Designing a nanobody against a bacterial winged helix-turn-helix regulator

The site on this bacterial winged helix-turn-helix transcriptional regulator poses a mixed chemical problem. Charged side chains and exposed backbone groups lie beside small nonpolar patches, so a binder has to cover the greasy surface while supplying partners for the polar groups that it shields from water.

Target sequence: MSSRSLTLIDTPASRLDCSPQPRRVPLDVARAEHWAHLFALLADPVRLRLLSALCEAPEPVCACDLVQPLERSQPTVSHHLKVLTEAGMVSGERRGRWILYSSTHAGERAYALVQTLEPLALDR

Starting nanobody: QVQLVESGGGVVQAGGSLRLSCAASGSTSDFFRMAWYRQAPGNVRRLVAAIYIELGVINYEDSVRGRFTISRDNAENTVSLQMNSLKPEDTAIYYCNVRPKTGLGEPPPTSWGQGTQVTVSS

The two are predicted to dock like this:
């Protein structure tokens, strides 16, 4: 077993008395909060669709070009792009009066990570 | 700074197979993504298949799923696309694309090859 594997906590007769020394060190609270926040950023179907489109695009994309494929209003698209930009998952670059968006390395890693979480057990 | 050389394109009858190969050379071999795109006449370049190296994730365009297989050489400098059950609509210029590791908050610089023509005759 790896050093991070879950240990079955099965001491029913002493649950209120809890063993003082578990065999594993719990994930640090600050790290757990950070990881939870990252997953919350991805827990939105519009943001996932935006991220996929930007990761797969061959070149930077204007927000206006994302409105039709997502079937959402431009204010909605712009809101979600702002959320992704503030999280560092996409980047906007002004070109004239337009902003062109592209995925960042972090955004592409997040998109790839989500795909690893598509296990067969979710079919139902 | 990365040089990409695609090979393996050609003319094939519908139902046939081709294997594309892309050799990457240059100052770095530290990539997080290797991919194939294609551009049919009059259309934009679109993703066909990608490998995300660190996580081992493979992504395919729906129209090629089950027919095409992307793979990477153990040396990590070559990406291939095995194309089976080819259809006339697969006719396109196929481009190799790699993305080197960068700072997490930065768009990675992207590198393209010159492309290799695939023509599927009916």

All structures and outcomes here are computed, and none has been checked by experiment. Numbering runs sequentially along each chain and follows no antibody scheme.

At the start, the binder's CDR1 and CDR2 loops lie against the target helix that runs through H105, E108 and A112. CDR3 reaches the beginning of that helix, and framework residues cover target E56 and P58. Each mutant is built on and compared with the baseline, the best design so far. All changes are in the binder.

K101P replaces a CDR3 lysine that rests against target H105. Computed binding goes up, and the mutant becomes the baseline. Proline only grazes that histidine, so direct contact does not explain the gain. It may stiffen the loop in a useful shape, or the loss of a positive charge may help.

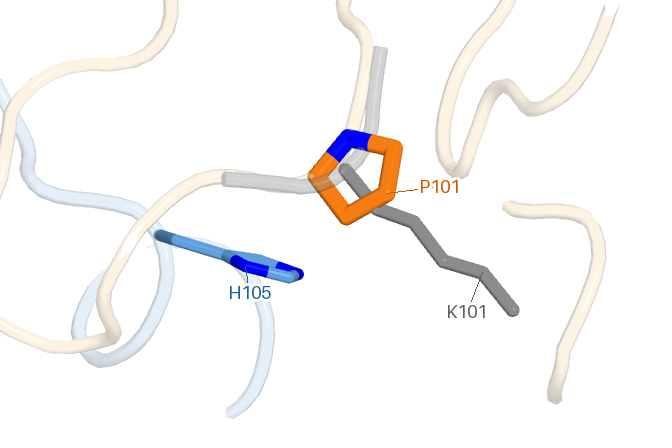
K101P beside target H105, with the old side chain in gray, the new one in orange and target residues in blue. The close-ups each come from a single predicted structure, whose polar contacts are dashed; the text counts only contacts that most of the models share.

P101R exchanges this proline, with its marginal contact to target H105, for arginine. The predicted effect is negative, and proline stays. Arginine gains no firmer hold on the histidine. Both long, flexible cations fare worse than proline here, which fits either loop rigidity or charge as the cause.

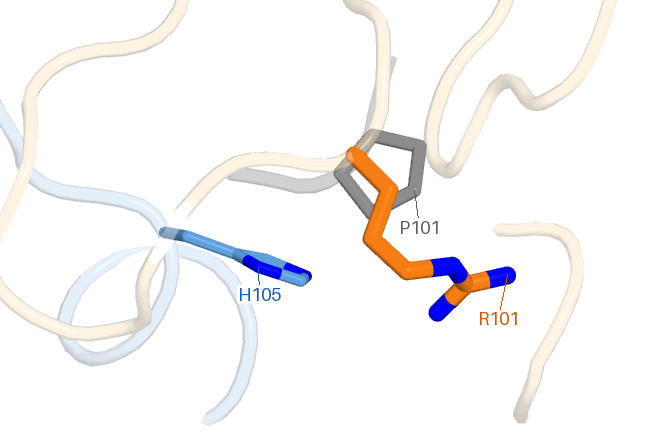
P101R beside target H105.

L104R alters a CDR3 leucine that lies against target A106 and whose backbone hydrogen-bonds to target T104, H105 and A106. Computed binding is about the same, so leucine is kept. Arginine makes no lasting contact, and binder T102 and E106 also lose their hydrogen bonds to target H105. The contacts do not explain why these losses cost so little.

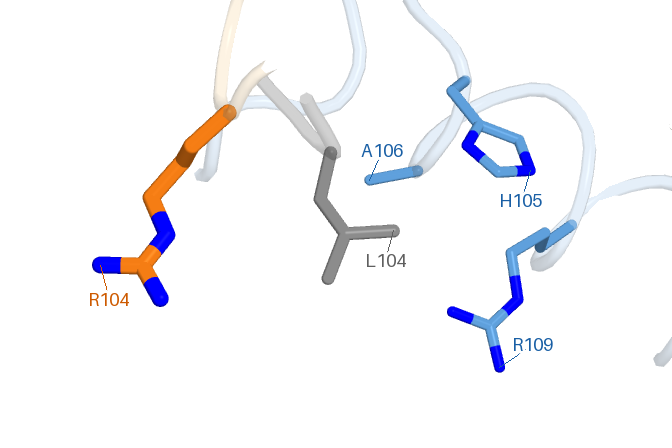
L104R with target H105, A106 and R109.

G105F puts an aromatic ring on a CDR3 glycine that just brushes target G88 and T104. The predicted effect is neutral, and the baseline stands. Phenylalanine settles against target G88 and A106, while binder L104 loses its hydrogen bond to target T104. The gain and the loss may cancel.

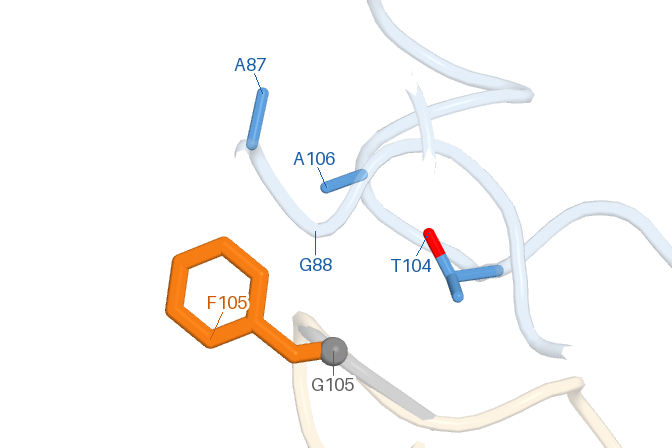
G105F with target A87, G88, T104 and A106.

T102N changes a CDR3 threonine whose backbone hydrogen-bonds to target H105. It is predicted to impair binding and is dropped. Asparagine hardly reaches the histidine, and binder R99 loses its hydrogen bond to the backbone of target C55. The branched side chain of threonine may support a loop shape that also positions R99.

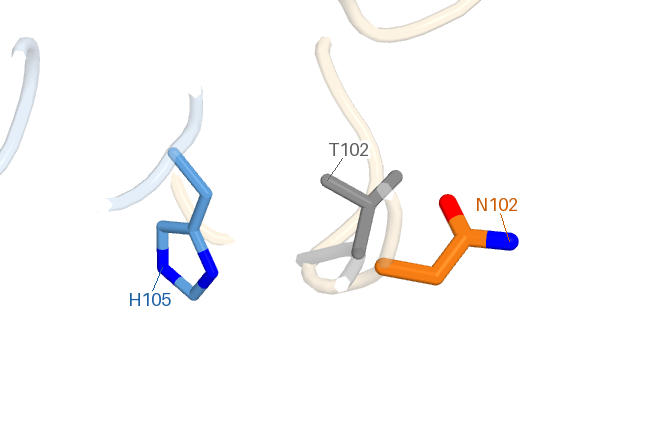
T102N beside target H105.

G105A adds just a methyl group to the glycine at the edge of target G88 and T104. Computed binding holds level, and glycine remains. Alanine touches the same residues just as lightly, so it probably buries too little surface to matter.

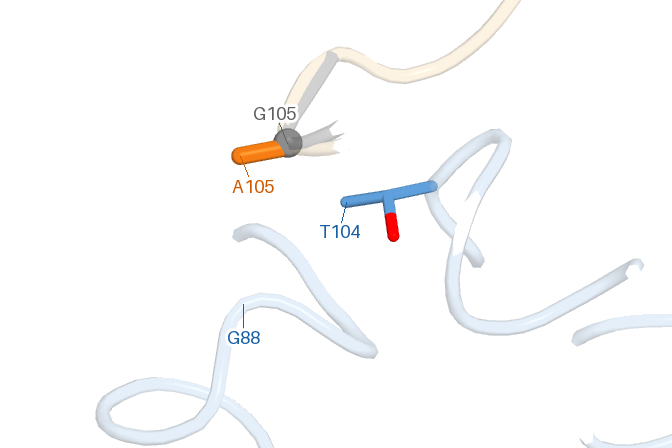
G105A with target G88 and T104.

Y52K replaces a CDR2 tyrosine that hydrogen-bonds to target E108 and lies across both that residue and target A112. The change is computed to be strongly unfavorable and is discarded. The nanobody shifts to a different pose, in which lysine forms a salt bridge with target E108 and hydrogen-bonds to the backbone of target L54, C55 and A57. The tyrosine ring probably helps set the original orientation, and a new charge pair does not appear to make up for it.

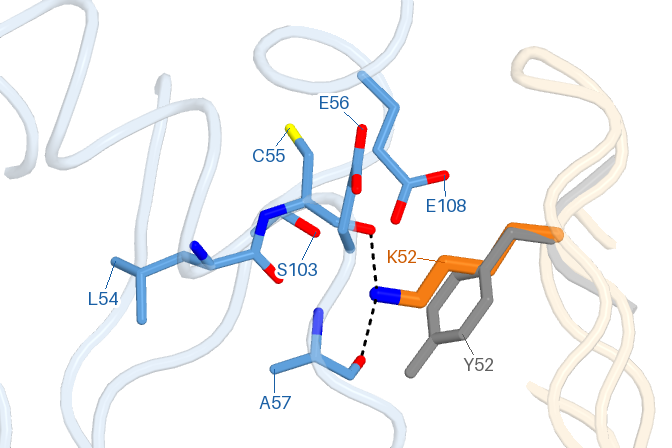
Y52K with target L54, C55, A57 and E108, the old binder laid onto the new pose.

V57T introduces a hydroxyl at a CDR2 valine that contacts target A112 and Q115. There is little change in computed binding, and valine is retained. Threonine, which has a similar shape, keeps both contacts and adds a hydrogen bond to the backbone of target A112. That bond may only repay the cost of taking the hydroxyl out of water.

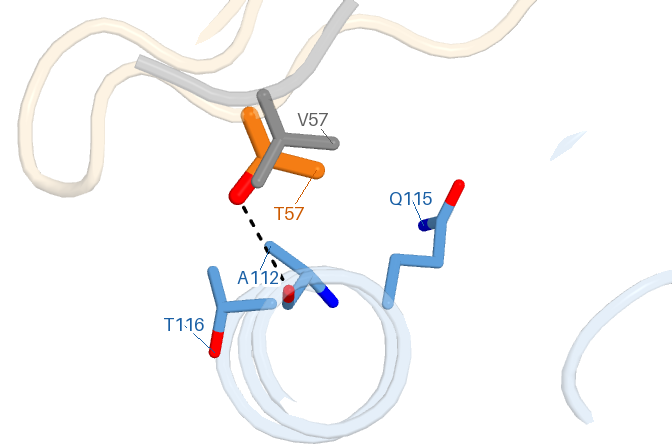
V57T with target A112, Q115 and T116.

G105N places an amide on the glycine that skims target G88 and T104. The predicted effect is negligible, leaving the baseline as it is. Asparagine leans on target G88 and hydrogen-bonds to its backbone. Small, aromatic and polar replacements all fare alike, which suggests a tolerant position at the rim of the interface.

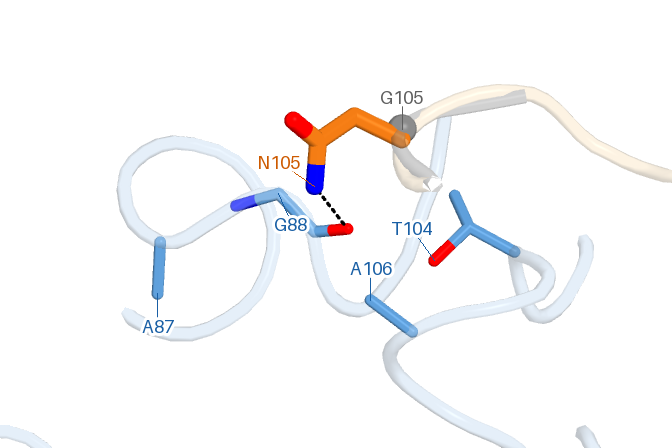
G105N with target A87, G88, T104 and A106.

L104M swaps the leucine over target A106, whose backbone pairs with target T104 through A106, for an unbranched nonpolar residue. The change is computed to be neutral and is not adopted. Methionine spreads over target H105, A106 and R109, but the backbone bond to target H105 goes, as does the contact of binder L55 with target T116. Together with the arginine result, this suggests that the side chain here matters little.

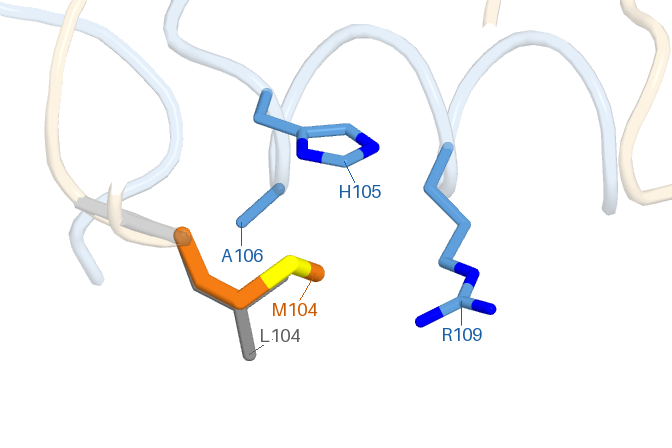
L104M with target H105, A106 and R109.

P107Y replaces a CDR3 proline that sits against S91 in a target strand. Computed binding goes down, so proline is kept. Tyrosine contacts target S102 instead, and binder R99 loses its hydrogen bond to the backbone of target C55, as it does with T102N. A bulkier residue with a freer backbone may disturb the loop well beyond its own position.

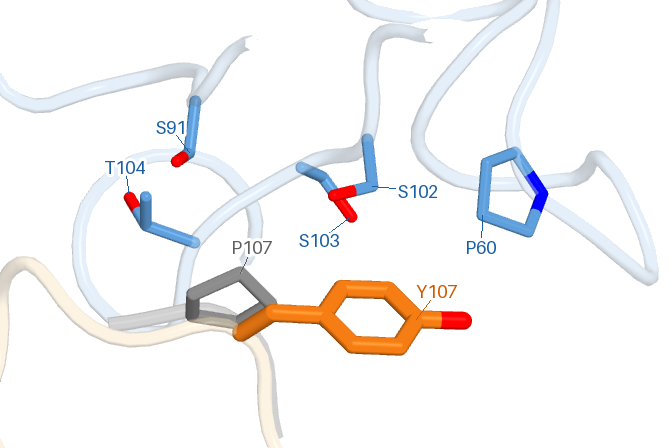
P107Y with target P60, S91, S102, S103 and T104.

R99Y changes the CDR3 arginine that forms a salt bridge with target E108 and hydrogen-bonds to the backbone of target C55 and A57. The predicted effect is sharply negative, and arginine stays. The mutant cannot be placed reliably on the target, so its contacts are unknown. Tyrosine lacks the charge and the spread of hydrogen-bond donors that probably let arginine tie these parts of the site together.

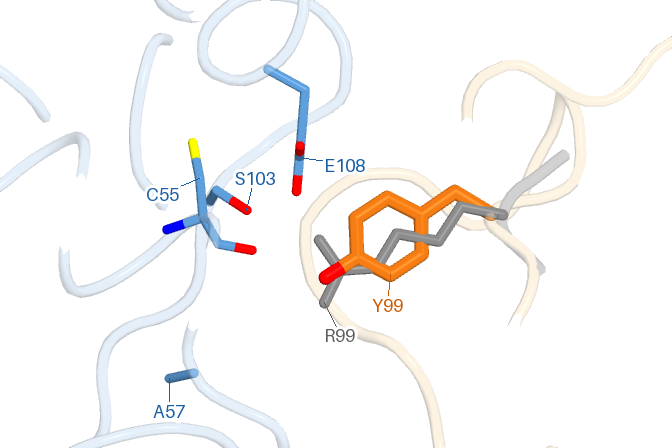
R99Y laid onto the earlier design's pose, with target C55, A57, S103 and E108.

T110Q lengthens a CDR3 threonine that has no consistent contact with the target. It is predicted to improve binding and joins K101P in the baseline. Glutamine hydrogen-bonds to the backbone of target P58. Its longer side chain likely carries a donor to a carbonyl that threonine cannot reach.

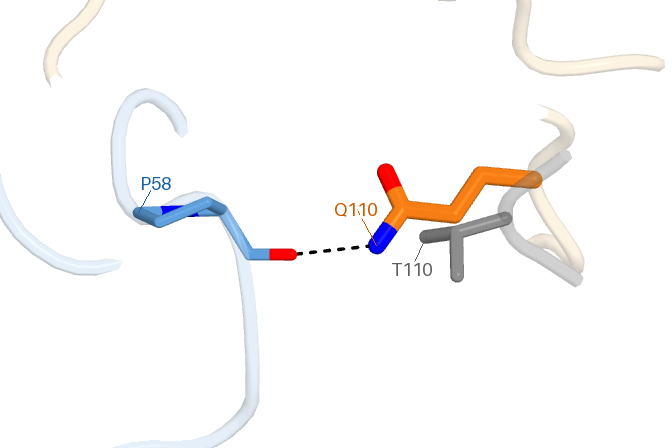
T110Q beside target P58.

F32L replaces a CDR1 phenylalanine that lies against target H105 and E108. Computed binding scarcely moves, and phenylalanine remains. Leucine covers the same residues, which suggests that nonpolar bulk is enough here and the aromatic ring is optional.

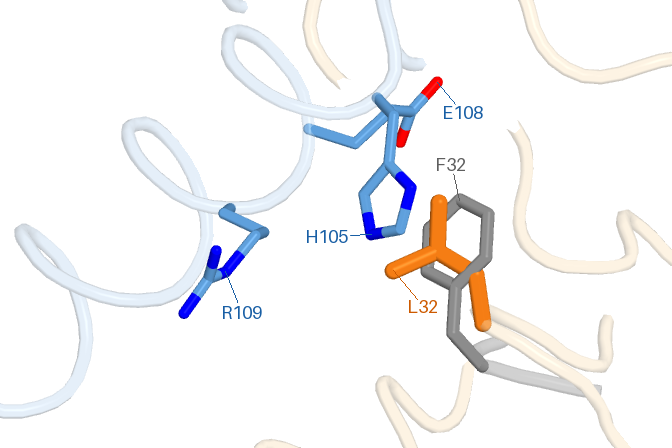
F32L with target H105, E108 and R109.

Q110V puts a short, branched side chain in place of the glutamine bonded to the backbone of target P58. This is computed to be unfavorable, so glutamine is retained. Valine cannot donate a side-chain hydrogen bond and, like the original threonine, makes no persistent contact. That supports the idea that this position needs both reach and a donor.

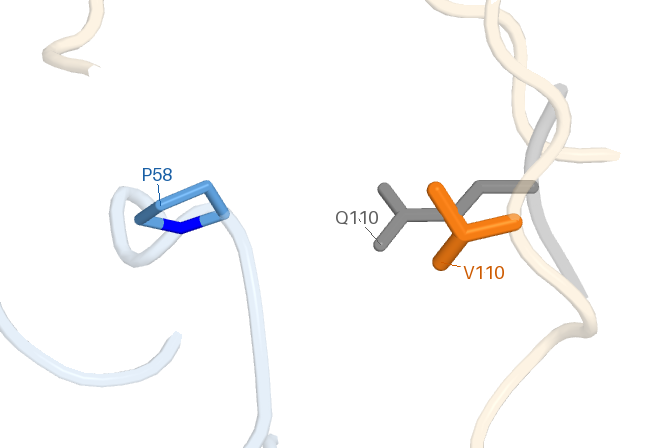
Q110V beside target P58.

R33N shortens a CDR1 arginine that hydrogen-bonds to the backbone of target C55. Computed binding goes down steeply, and the change is rejected. No dependable arrangement of the complex emerges. Asparagine is probably too short to reach the carbonyl, and it also removes a positive charge near target E108, with which this arginine pairs in the starting design.

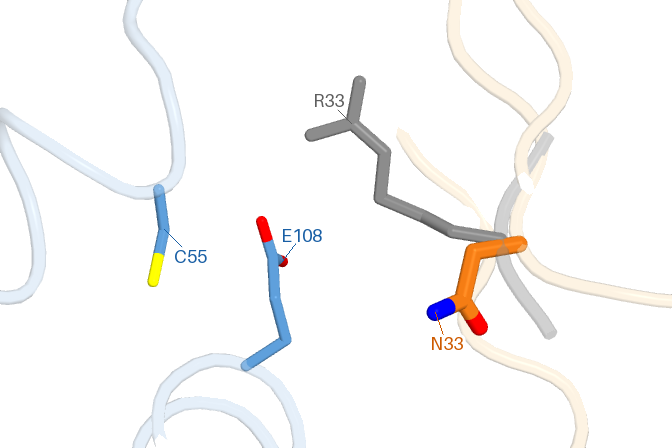
R33N laid onto the earlier design's pose, with target C55 and E108.

F31M alters a CDR1 phenylalanine that makes no regular contact with the target. The predicted effect is neutral, and the baseline is unchanged. Methionine does not engage the target either, which likely explains the indifference. Binder L104 loses its packing against target H105 at no evident cost.

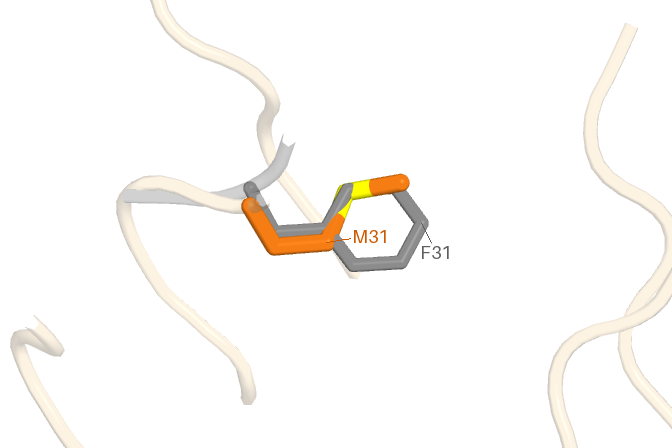
F31M, with no target residue close enough to be drawn.

The best design overall carries K101P and T110Q. It is predicted to bind better than the starting nanobody, and its interface is modelled with confidence.

Final sequence: QVQLVESGGGVVQAGGSLRLSCAASGSTSDFFRMAWYRQAPGNVRRLVAAIYIELGVINYEDSVRGRFTISRDNAENTVSLQMNSLKPEDTAIYYCNVRPPTGLGEPPPQSWGQGTQVTVSS

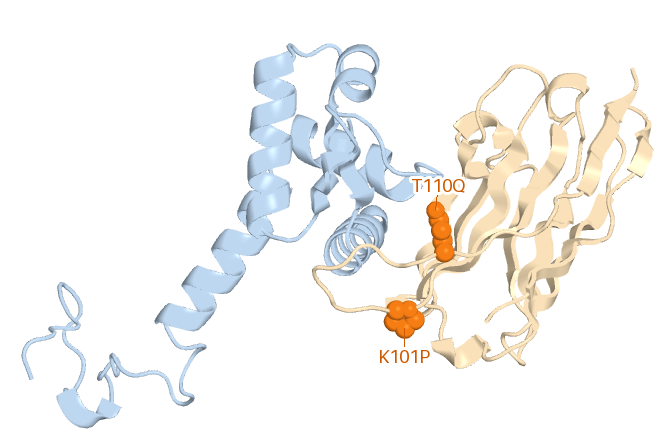
The whole final complex, with the target in pale blue, the binder in pale orange and the side chains changed by K101P and T110Q as orange spheres.

The predictions favor a binder that satisfies target E108 and the exposed backbone from target C55 to P58. Binder R33, R99 and Y52 appear to carry the interface: the arginines supply long, positively charged hydrogen-bond donors, and the tyrosine lays a ring on the helix while bonding to the glutamate. The replacement tried at each brings a large predicted loss. At binder position 110, a donor with the reach of glutamine is favored over short, branched residues.

In CDR3, the predictions also favor residues likely to hold the loop's shape, namely proline at binder positions 101 and 107 and threonine at 102. Binder positions 31, 32, 57, 104 and 105 tolerate the changes tried, and added contacts there bring no clear computed gain. The changes to avoid, by these predictions, are long cations at binder position 101, loss of either anchoring arginine or the tyrosine ring, and loop substitutions that draw binder R99 away from the backbone of target C55.